# Side-chain changes in a nanobody against a Bacteroidota acylphosphatase

Target acylphosphatase: MIAYKIIVKGKVQGVFYRANTLQKAKSLKLNGTVCNLKNGDVLIIAEGLKKDLDELILWCKTGPRLAVVENVIVEDIKPQGFADFKITH

Starting nanobody (VHH): QVQLQESGGGLVQPGGSLRLSCAASGRESYIYDASWFRQAPGKEREFVATARESDGLTFYADSVQGRFTVSRDNAKNTVYLQMNSLKPEDTAVYYCAILARISSSIYSLYWGQGTQVTVSS

Predicted structure:
Amino acid sequence: MIAYKIIVKGKVQGVFYRANTLQKAKSLKLNGTVCNLKNGDVLIIAEGLKKDLDELILWCKTGPRLAVVENVIVEDIKPQGFADFKITH
Amino acid sequence: QVQLQESGGGLVQPGGSLRLSCAASGRESYIYDASWFRQAPGKEREFVATARESDGLTFYADSVQGRFTVSRDNAKNTVYLQMNSLKPEDTAVYYCAILARISSSIYSLYWGQGTQVTVSS
């Protein structure tokens, strides 16, 4: 069990990024949260198996069709023990 | 700061081969993964292939599976994309993308400037 804090920068809000992240994270059986930040970024907190988190990070480089991803920043963090994956506000 | 320089693009006939290179320079960085993306005119950027450092696994888009191979030369800090059996549909600008460590626990994504691959008669 490991966890990442992922910041996605670019044209990533208003393009269904959070909804698609939720779908991807659930398919990978990852727990955590995704939200929009006031500065225009998307913040993801995700925890689970390293192989599944690596797959989520790969997906984050593309995102949904309308997204233009300029940067992905990944930070190692301690797992918090989320029970599910949710969009937060 | 990590800077990426792609090379090896060009014009090739259908069925031909090209080998793209992506050389990383600047600050010495530990690479989390290295990926190739491409963008054809009028289309969105799409994933092509990735090489993951931690376990050596590779992943490919369905459209290139069996024809393209991603590899690394750690001594040269360089990532390669070997493209065989090229088709007109492979025509695009190819971008290298490297997720590199910038501090003890933080990785950041860096994009190259792109190299043009054109497959036509």

The site has a helical part, including target K50, D54, I57, L58, K61 and T62, and a strand part, made of target Y4 and the stretch from V69 to D76. Target R65 lies in a loop. The nanobody meets the helix with CDR1, CDR2 and several framework residues, while CDR3 pairs with the strand through backbone hydrogen bonds.

All structures here are models, and every verdict comes from a computed assessment of the interface, with no affinity measured. Each mutant is compared with the baseline, meaning the best design up to that point. Numbering runs sequentially along each chain, with no antibody scheme. Substitutions are always in the binder, and target residues are labelled as such.

## CDR1, CDR2 and the target helix

If the starting binder is edited by S54D, L99M and S105G, it is predicted to bind much less strongly. In CDR2, S54 only grazes target K50 and D54, and the new aspartate forms a salt bridge with that lysine. In CDR3, L99 rests against target V74, whereas methionine just brushes target K61, V72 and V74. Position 105 keeps its backbone hydrogen bond to target D76. The looser packing may hurt, but the three effects cannot be separated here.

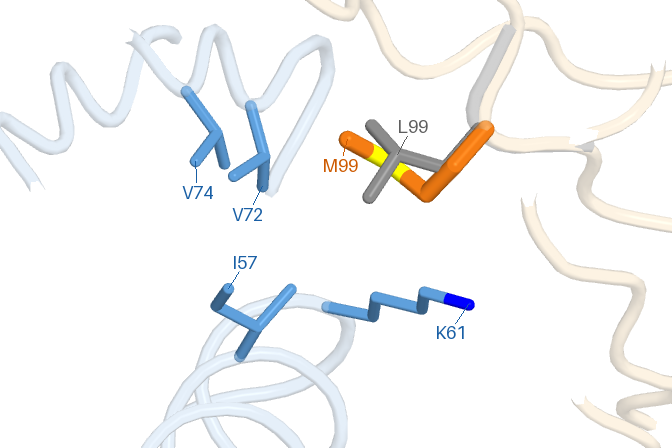
L99M beside target I57, K61, V72 and V74, with the old side chain in gray, the new one in orange and target residues in blue. Only one of the repeated predictions is pictured each time, with dashes for its possible hydrogen bonds; a bond that most other predictions lack is treated as absent in the text.

Here S54D alone lowers predicted binding sharply, and the model no longer settles on a reliable pose. This substitution is therefore enough to spoil the starting design. One possible reason is charge: it adds an acid next to binder E53 and close to target D54.

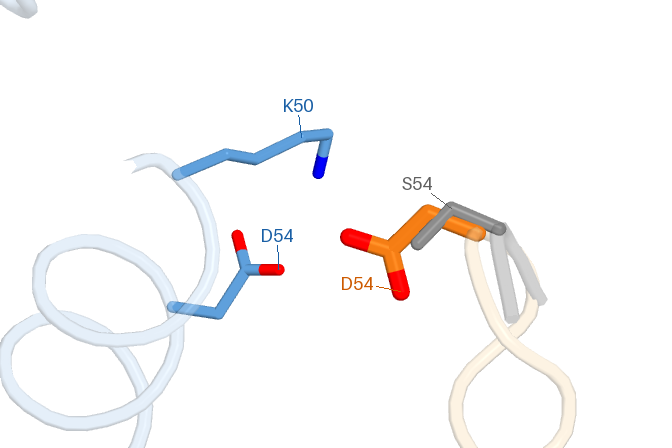
S54D near target K50 and D54, with the mutant laid onto the earlier design's pose.

If Y32S, I106T and Y107H are applied, binding is expected to go far down. In the baseline, Y32 of CDR1 hydrogen-bonds to target Y4 and D54 and leans on the latter. I106 lies against target E75, and the backbone of Y107 pairs with target V74. The mutant has no trustworthy pose. All three side chains shrink, so lost surface is a plausible cause.

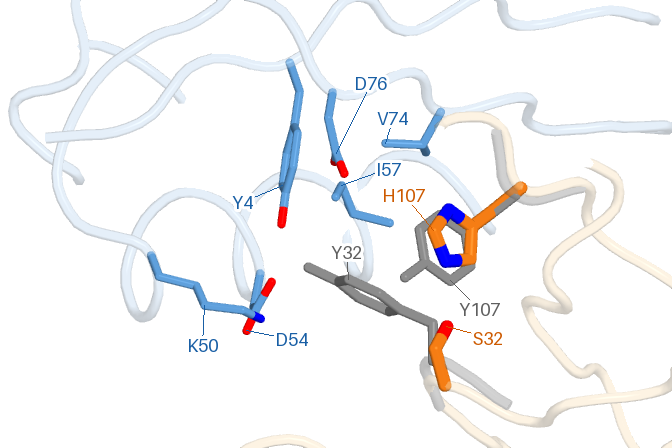
Y107H and Y32S with target Y4, K50, D54, I57, V74 and D76.

With Y32H and S108L, the binder is predicted to hold the target much less strongly, again with an uncertain placement. Histidine is shorter than tyrosine and may not reach both target Y4 and D54. Leucine has no hydroxyl to reproduce the hydrogen bond from S108 to target N71. Either loss could matter.

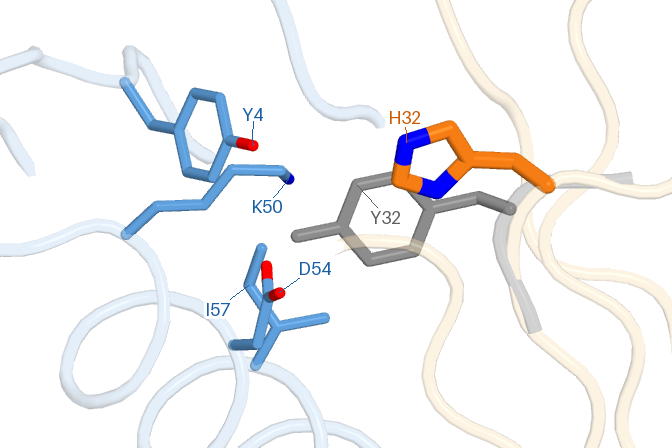
Y32H among target Y4, K50, D54 and I57.

Here Y32R, L99M and S105G together raise predicted binding. R32 retains a hydrogen bond to target Y4, lies against its ring and makes a salt bridge with target D54, despite the nearby positive charge of target K50. M99 contacts target K61 as well as V74, and G105 preserves the backbone bond to target D76. Elsewhere, framework F37 gains contact with target T62, while R52 loses its salt bridge to target D54 and W111 its bond to the backbone of target E70.

Arginine's length and charge seem well suited to reaching the acidic helix residue, though the gain belongs to the set. All three substitutions enter the baseline.

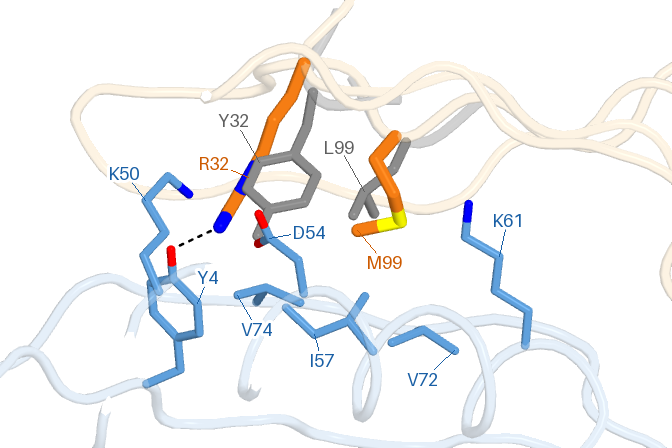
Y32R and L99M with target Y4, K50, D54, I57, K61, V72 and V74.

If R52Y is applied, binding is expected to go up. In this baseline, R52 touches target K51 and D54 without forming a salt bridge. Tyrosine lies against target D54 and E55 instead, and the backbone of binder A97 gains a hydrogen bond to target K61, although R32 and S54 give up some contacts. With R32 already pairing with target D54, a neutral ring may fit better than a second positive charge close to target lysines. R52Y is carried forward.

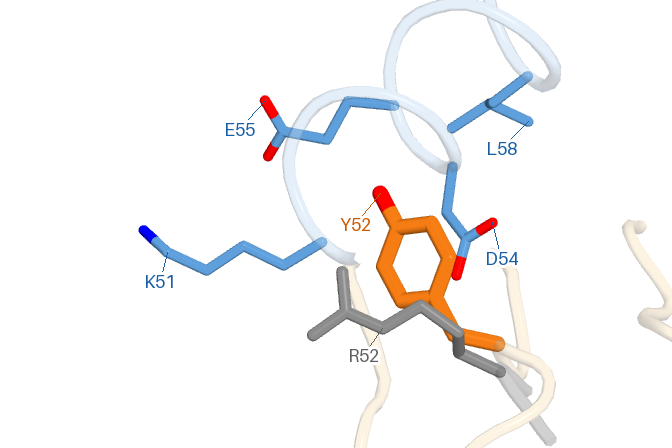
R52Y beside target K51, D54, E55 and L58.

## CDR3 between helix and strand

Edited by M99L and I102T, the binder is predicted to bind less strongly. M99 now spans target I57 and K61 on the helix and V74 on the strand, while leucine reaches only V74. The hydrogen bonds from A97 to target K61 and from S108 to target N71 also disappear. Neither residue at 102 makes a lasting target contact, so methionine's longer reach is the likelier explanation, though an effect of I102T on the loop remains possible.

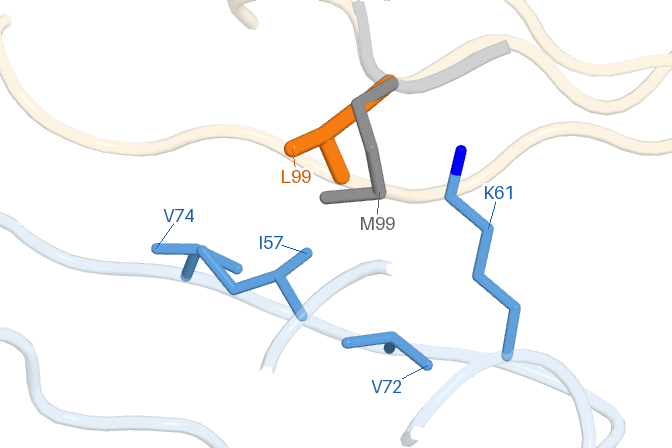
M99L with target I57, K61, V72 and V74.

Here Y52H and M99V lower predicted binding a great deal. Neither smaller side chain stays in contact with the target, so the packing of Y52 on target D54 and E55 is gone, along with the helix-to-strand span of M99. The binder shifts, and framework E44 no longer rests on target R65. Shrinking two separate contact points probably leaves too little to hold the original position.

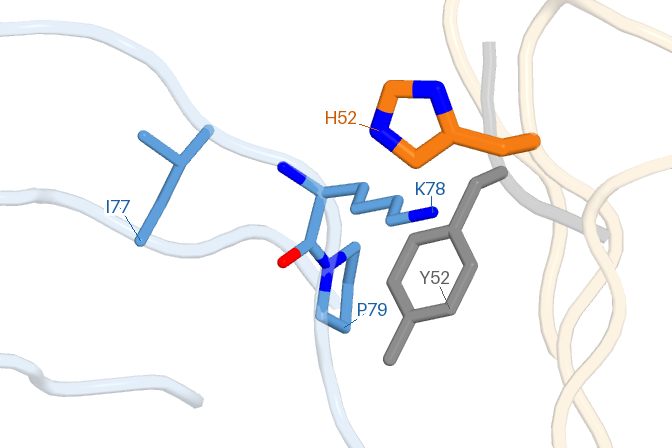
Y52H with target I77, K78 and P79, with the old binder laid onto the new pose.

If L109G is applied, binding is expected to fall steeply. Leucine packs against target K61 and V72, and its backbone hydrogen-bonds to target N71 and V72. Glycine keeps those bonds but loses the packing, and contacts made by Y52, A97 and M99 also drop away. Strand pairing alone is evidently insufficient in the model: leucine seems to fill the space between target V72 and the nonpolar stem of target K61.

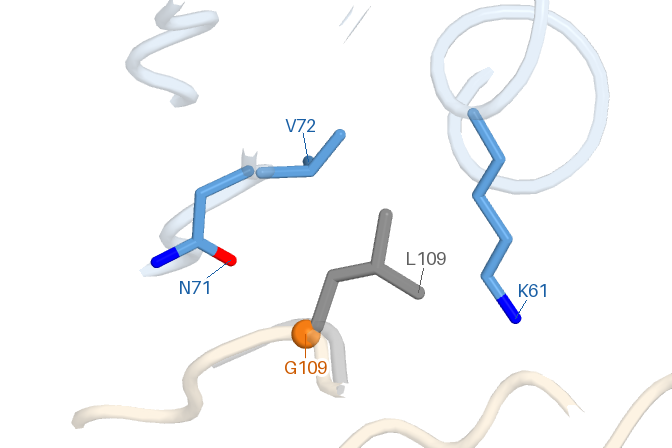
L109G beside target K61, N71 and V72.

With A97W and G105I, the binder is predicted to bind far less strongly, and no dependable pose emerges. Both original residues are small and interact through their backbones, A97 with target K61 and G105 with target D76. An indole ring or a branched side chain may crowd these approaches, but the result does not show which.

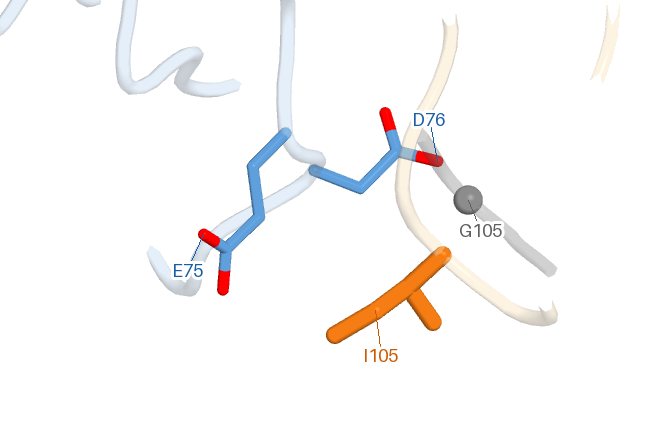
G105I next to target E75 and D76.

## The charged residues along the helix

Here D33Q lowers predicted binding by a wide margin. D33 in CDR1 forms a salt bridge with target K61. Glutamine still hydrogen-bonds to that lysine, and adds a bond to the backbone of target D54 and contact with target L58. Meanwhile, R32 switches its salt bridge from target D54 to D76. The added contacts do not compensate, which suggests that the negative charge opposite target K61 is what matters.

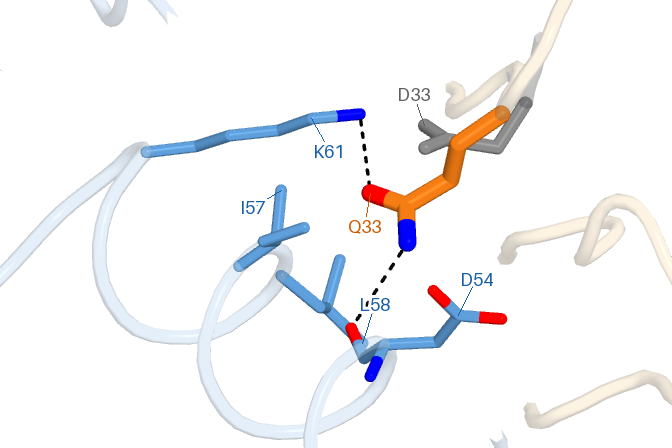
D33Q with target D54, I57, L58 and K61.

If R32H, S35N and G105L are applied, binding is expected to go down heavily. The model cannot place this mutant with confidence, so any explanation rests on the old contacts. Mostly neutral histidine is a poor substitute in the salt bridge to target D54. Asparagine may disturb the hydrogen bond from S35 to target K61, and leucine adds bulk where the backbone meets target D76.

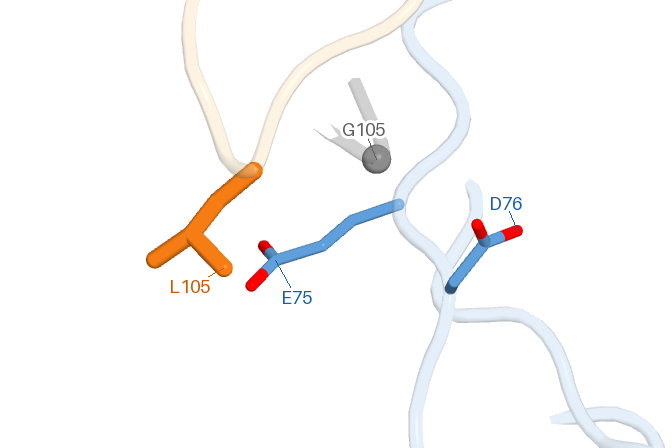
G105L near target E75 and D76, with the mutant laid onto the earlier design's pose.

Edited by T50V, E53V and M99W, the binder is predicted to bind much less strongly and has no well-defined pose. In the baseline, T50 touches target L58, and E53 forms a salt bridge with target K50 while sitting close to the like charge of target D54. E53V removes both the attraction and the repulsion. Rigid tryptophan may also be too large for the space methionine occupies among target I57, K61 and V74.

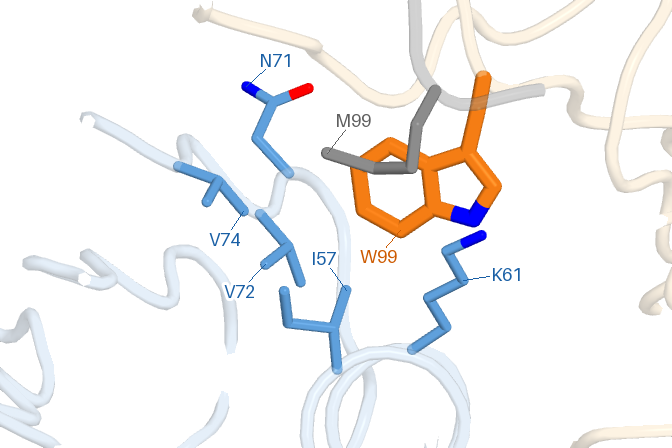
M99W among target I57, K61, N71, V72 and V74.

Here R32L and Y52N greatly lower predicted binding, leaving the pose unresolved. Leucine can reproduce neither the salt bridge to target D54 nor the hydrogen bond to target Y4, and asparagine offers less surface than the tyrosine lying on target D54 and E55. The pair probably undermines two contacts with the same target aspartate.

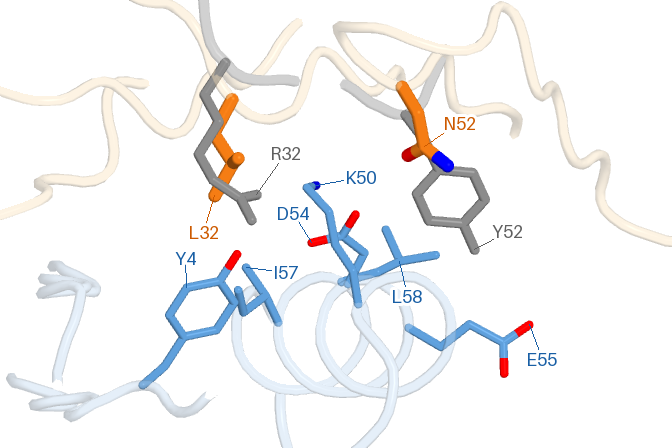
R32L and Y52N with target Y4, K50, D54, E55, I57 and L58, with the mutant laid onto the earlier design's pose.

If E53Y and S54D are applied, binding is expected to go up. The salt bridge to target K50 passes from binder position 53 to 54, where serine had no lasting contact. Y53 itself makes no steady contact, but the clash of charges between E53 and target D54 is gone. Framework R45 gains contact with target T62, while the contacts of R32, Y52 and A97 with target Y4, E55 and K61, respectively, are lost.

S54D fared badly earlier with E53 still present, so moving the acid may work where adding a second one does not. That is an inference, since other positions have changed too. Both substitutions join the baseline.

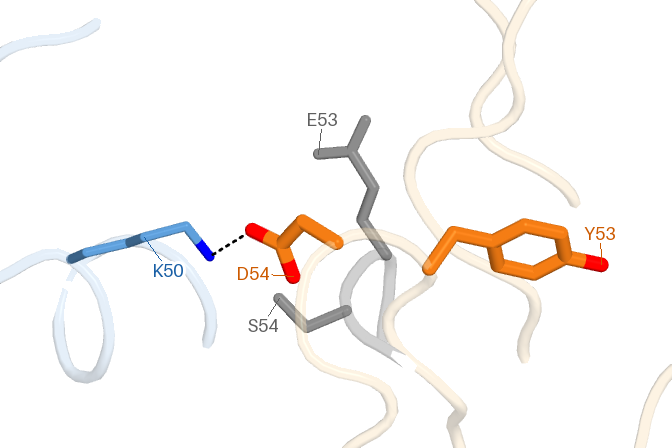
E53Y and S54D near target K50, with the old binder laid onto the new pose.

## Packing along the strand and helix

With Y52L, G105Y and Y107R, the binder is predicted to bind far less strongly. Locally, the changes look reasonable. L52 still touches target D54, Y105 adds packing on target E75 and D76, and R107 contacts target V74 and hydrogen-bonds to target Y4. The backbone bonds at 105 and 107 survive. However, the salt bridges from R32 to target D54 and from D33 to target K61 both break, which probably outweighs the gains along the strand.

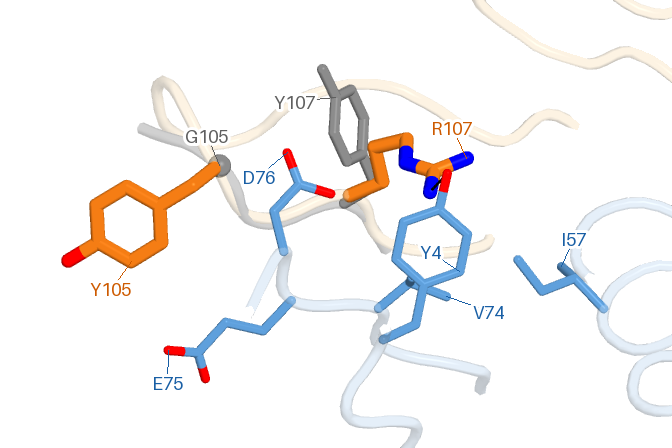
Y107R and G105Y with target Y4, I57, V74, E75 and D76.

Here T50D and L109V lower predicted binding markedly. Threonine only skims target L58, and aspartate presses a charge against that hydrophobic side chain. V109 keeps the backbone bonds and packs on target N71 and V72, but falls short of target K61. M99 also leaves that lysine, contacting target I57 and V72 instead. The lost packing on target K61 echoes L109G, though the aspartate may share responsibility.

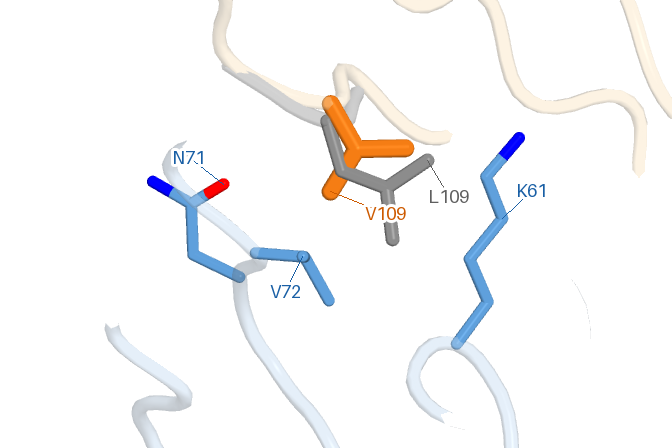
L109V beside target K61, N71 and V72.

If Y52F is applied, binding is expected to go down. Phenylalanine packs on target D54 just as tyrosine does. R32 regains its hydrogen bond to target Y4, while R45 loses contact with target T62 and W111 with target K61. The hydroxyl may suit this polar surface, but it has no identified hydrogen bond, so the contacts do not fully explain the drop.

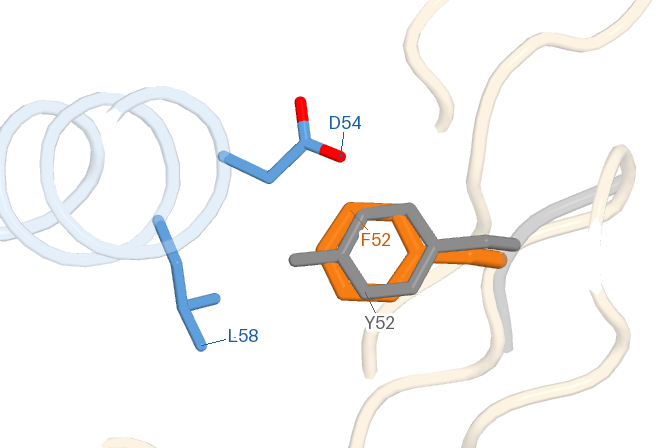
Y52F next to target D54 and L58.

## What this target wants from a binder

The best design carries Y32R, R52Y, E53Y, S54D, L99M and S105G. Its modelled interface is confident, and its predicted binding is far better than that of the starting nanobody.

Final sequence: QVQLQESGGGLVQPGGSLRLSCAASGRESYIRDASWFRQAPGKEREFVATAYYDDGLTFYADSVQGRFTVSRDNAKNTVYLQMNSLKPEDTAVYYCAIMARISSGIYSLYWGQGTQVTVSS

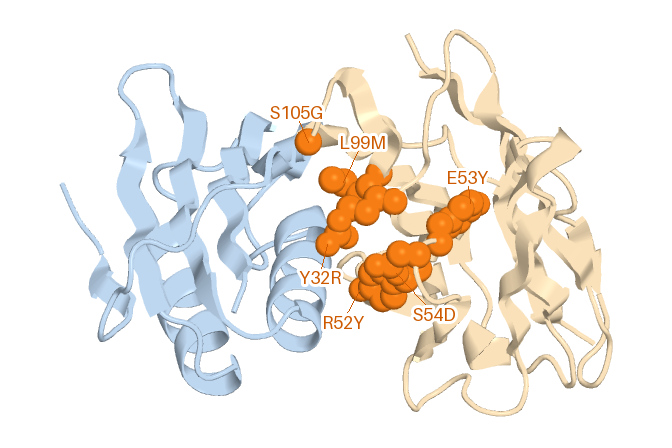
The whole final complex, with the target in pale blue, the binder in pale orange and side chains that differ from the start as orange spheres.

The predictions favor matching the helix charge for charge: binder R32 opposite target D54, D33 opposite target K61, and one acid opposite target K50, best placed at 54 alongside Y53. At 52, tyrosine is preferred to both arginine and phenylalanine. The framework extends the interface, with F47 on target L58, F37 and R45 on target T62, and E44 paired with target R65.

Target K61 is the hub. Besides its salt bridge, it hydrogen-bonds to binder S35 and is packed by F37, M99, L109 and W111. The models favor flexible methionine at 99 and leucine at 109, each linking that lysine to a valine on the target strand. Along the strand, they retain backbone bonds from binder 105, 107 and 109 to target D76, V74 and V72, plus the bond from S108 to target N71.

The clearest things to avoid are neutralizing D33, removing the side chain at 109 and adding an acid at 54 while E53 remains. Shorter residues at 32, and bulky ones at 97 or 105, also fare poorly, although they appear only in combinations. Throughout, extra contacts bring no predicted benefit when they come at the cost of the salt bridges to target D54 and K61.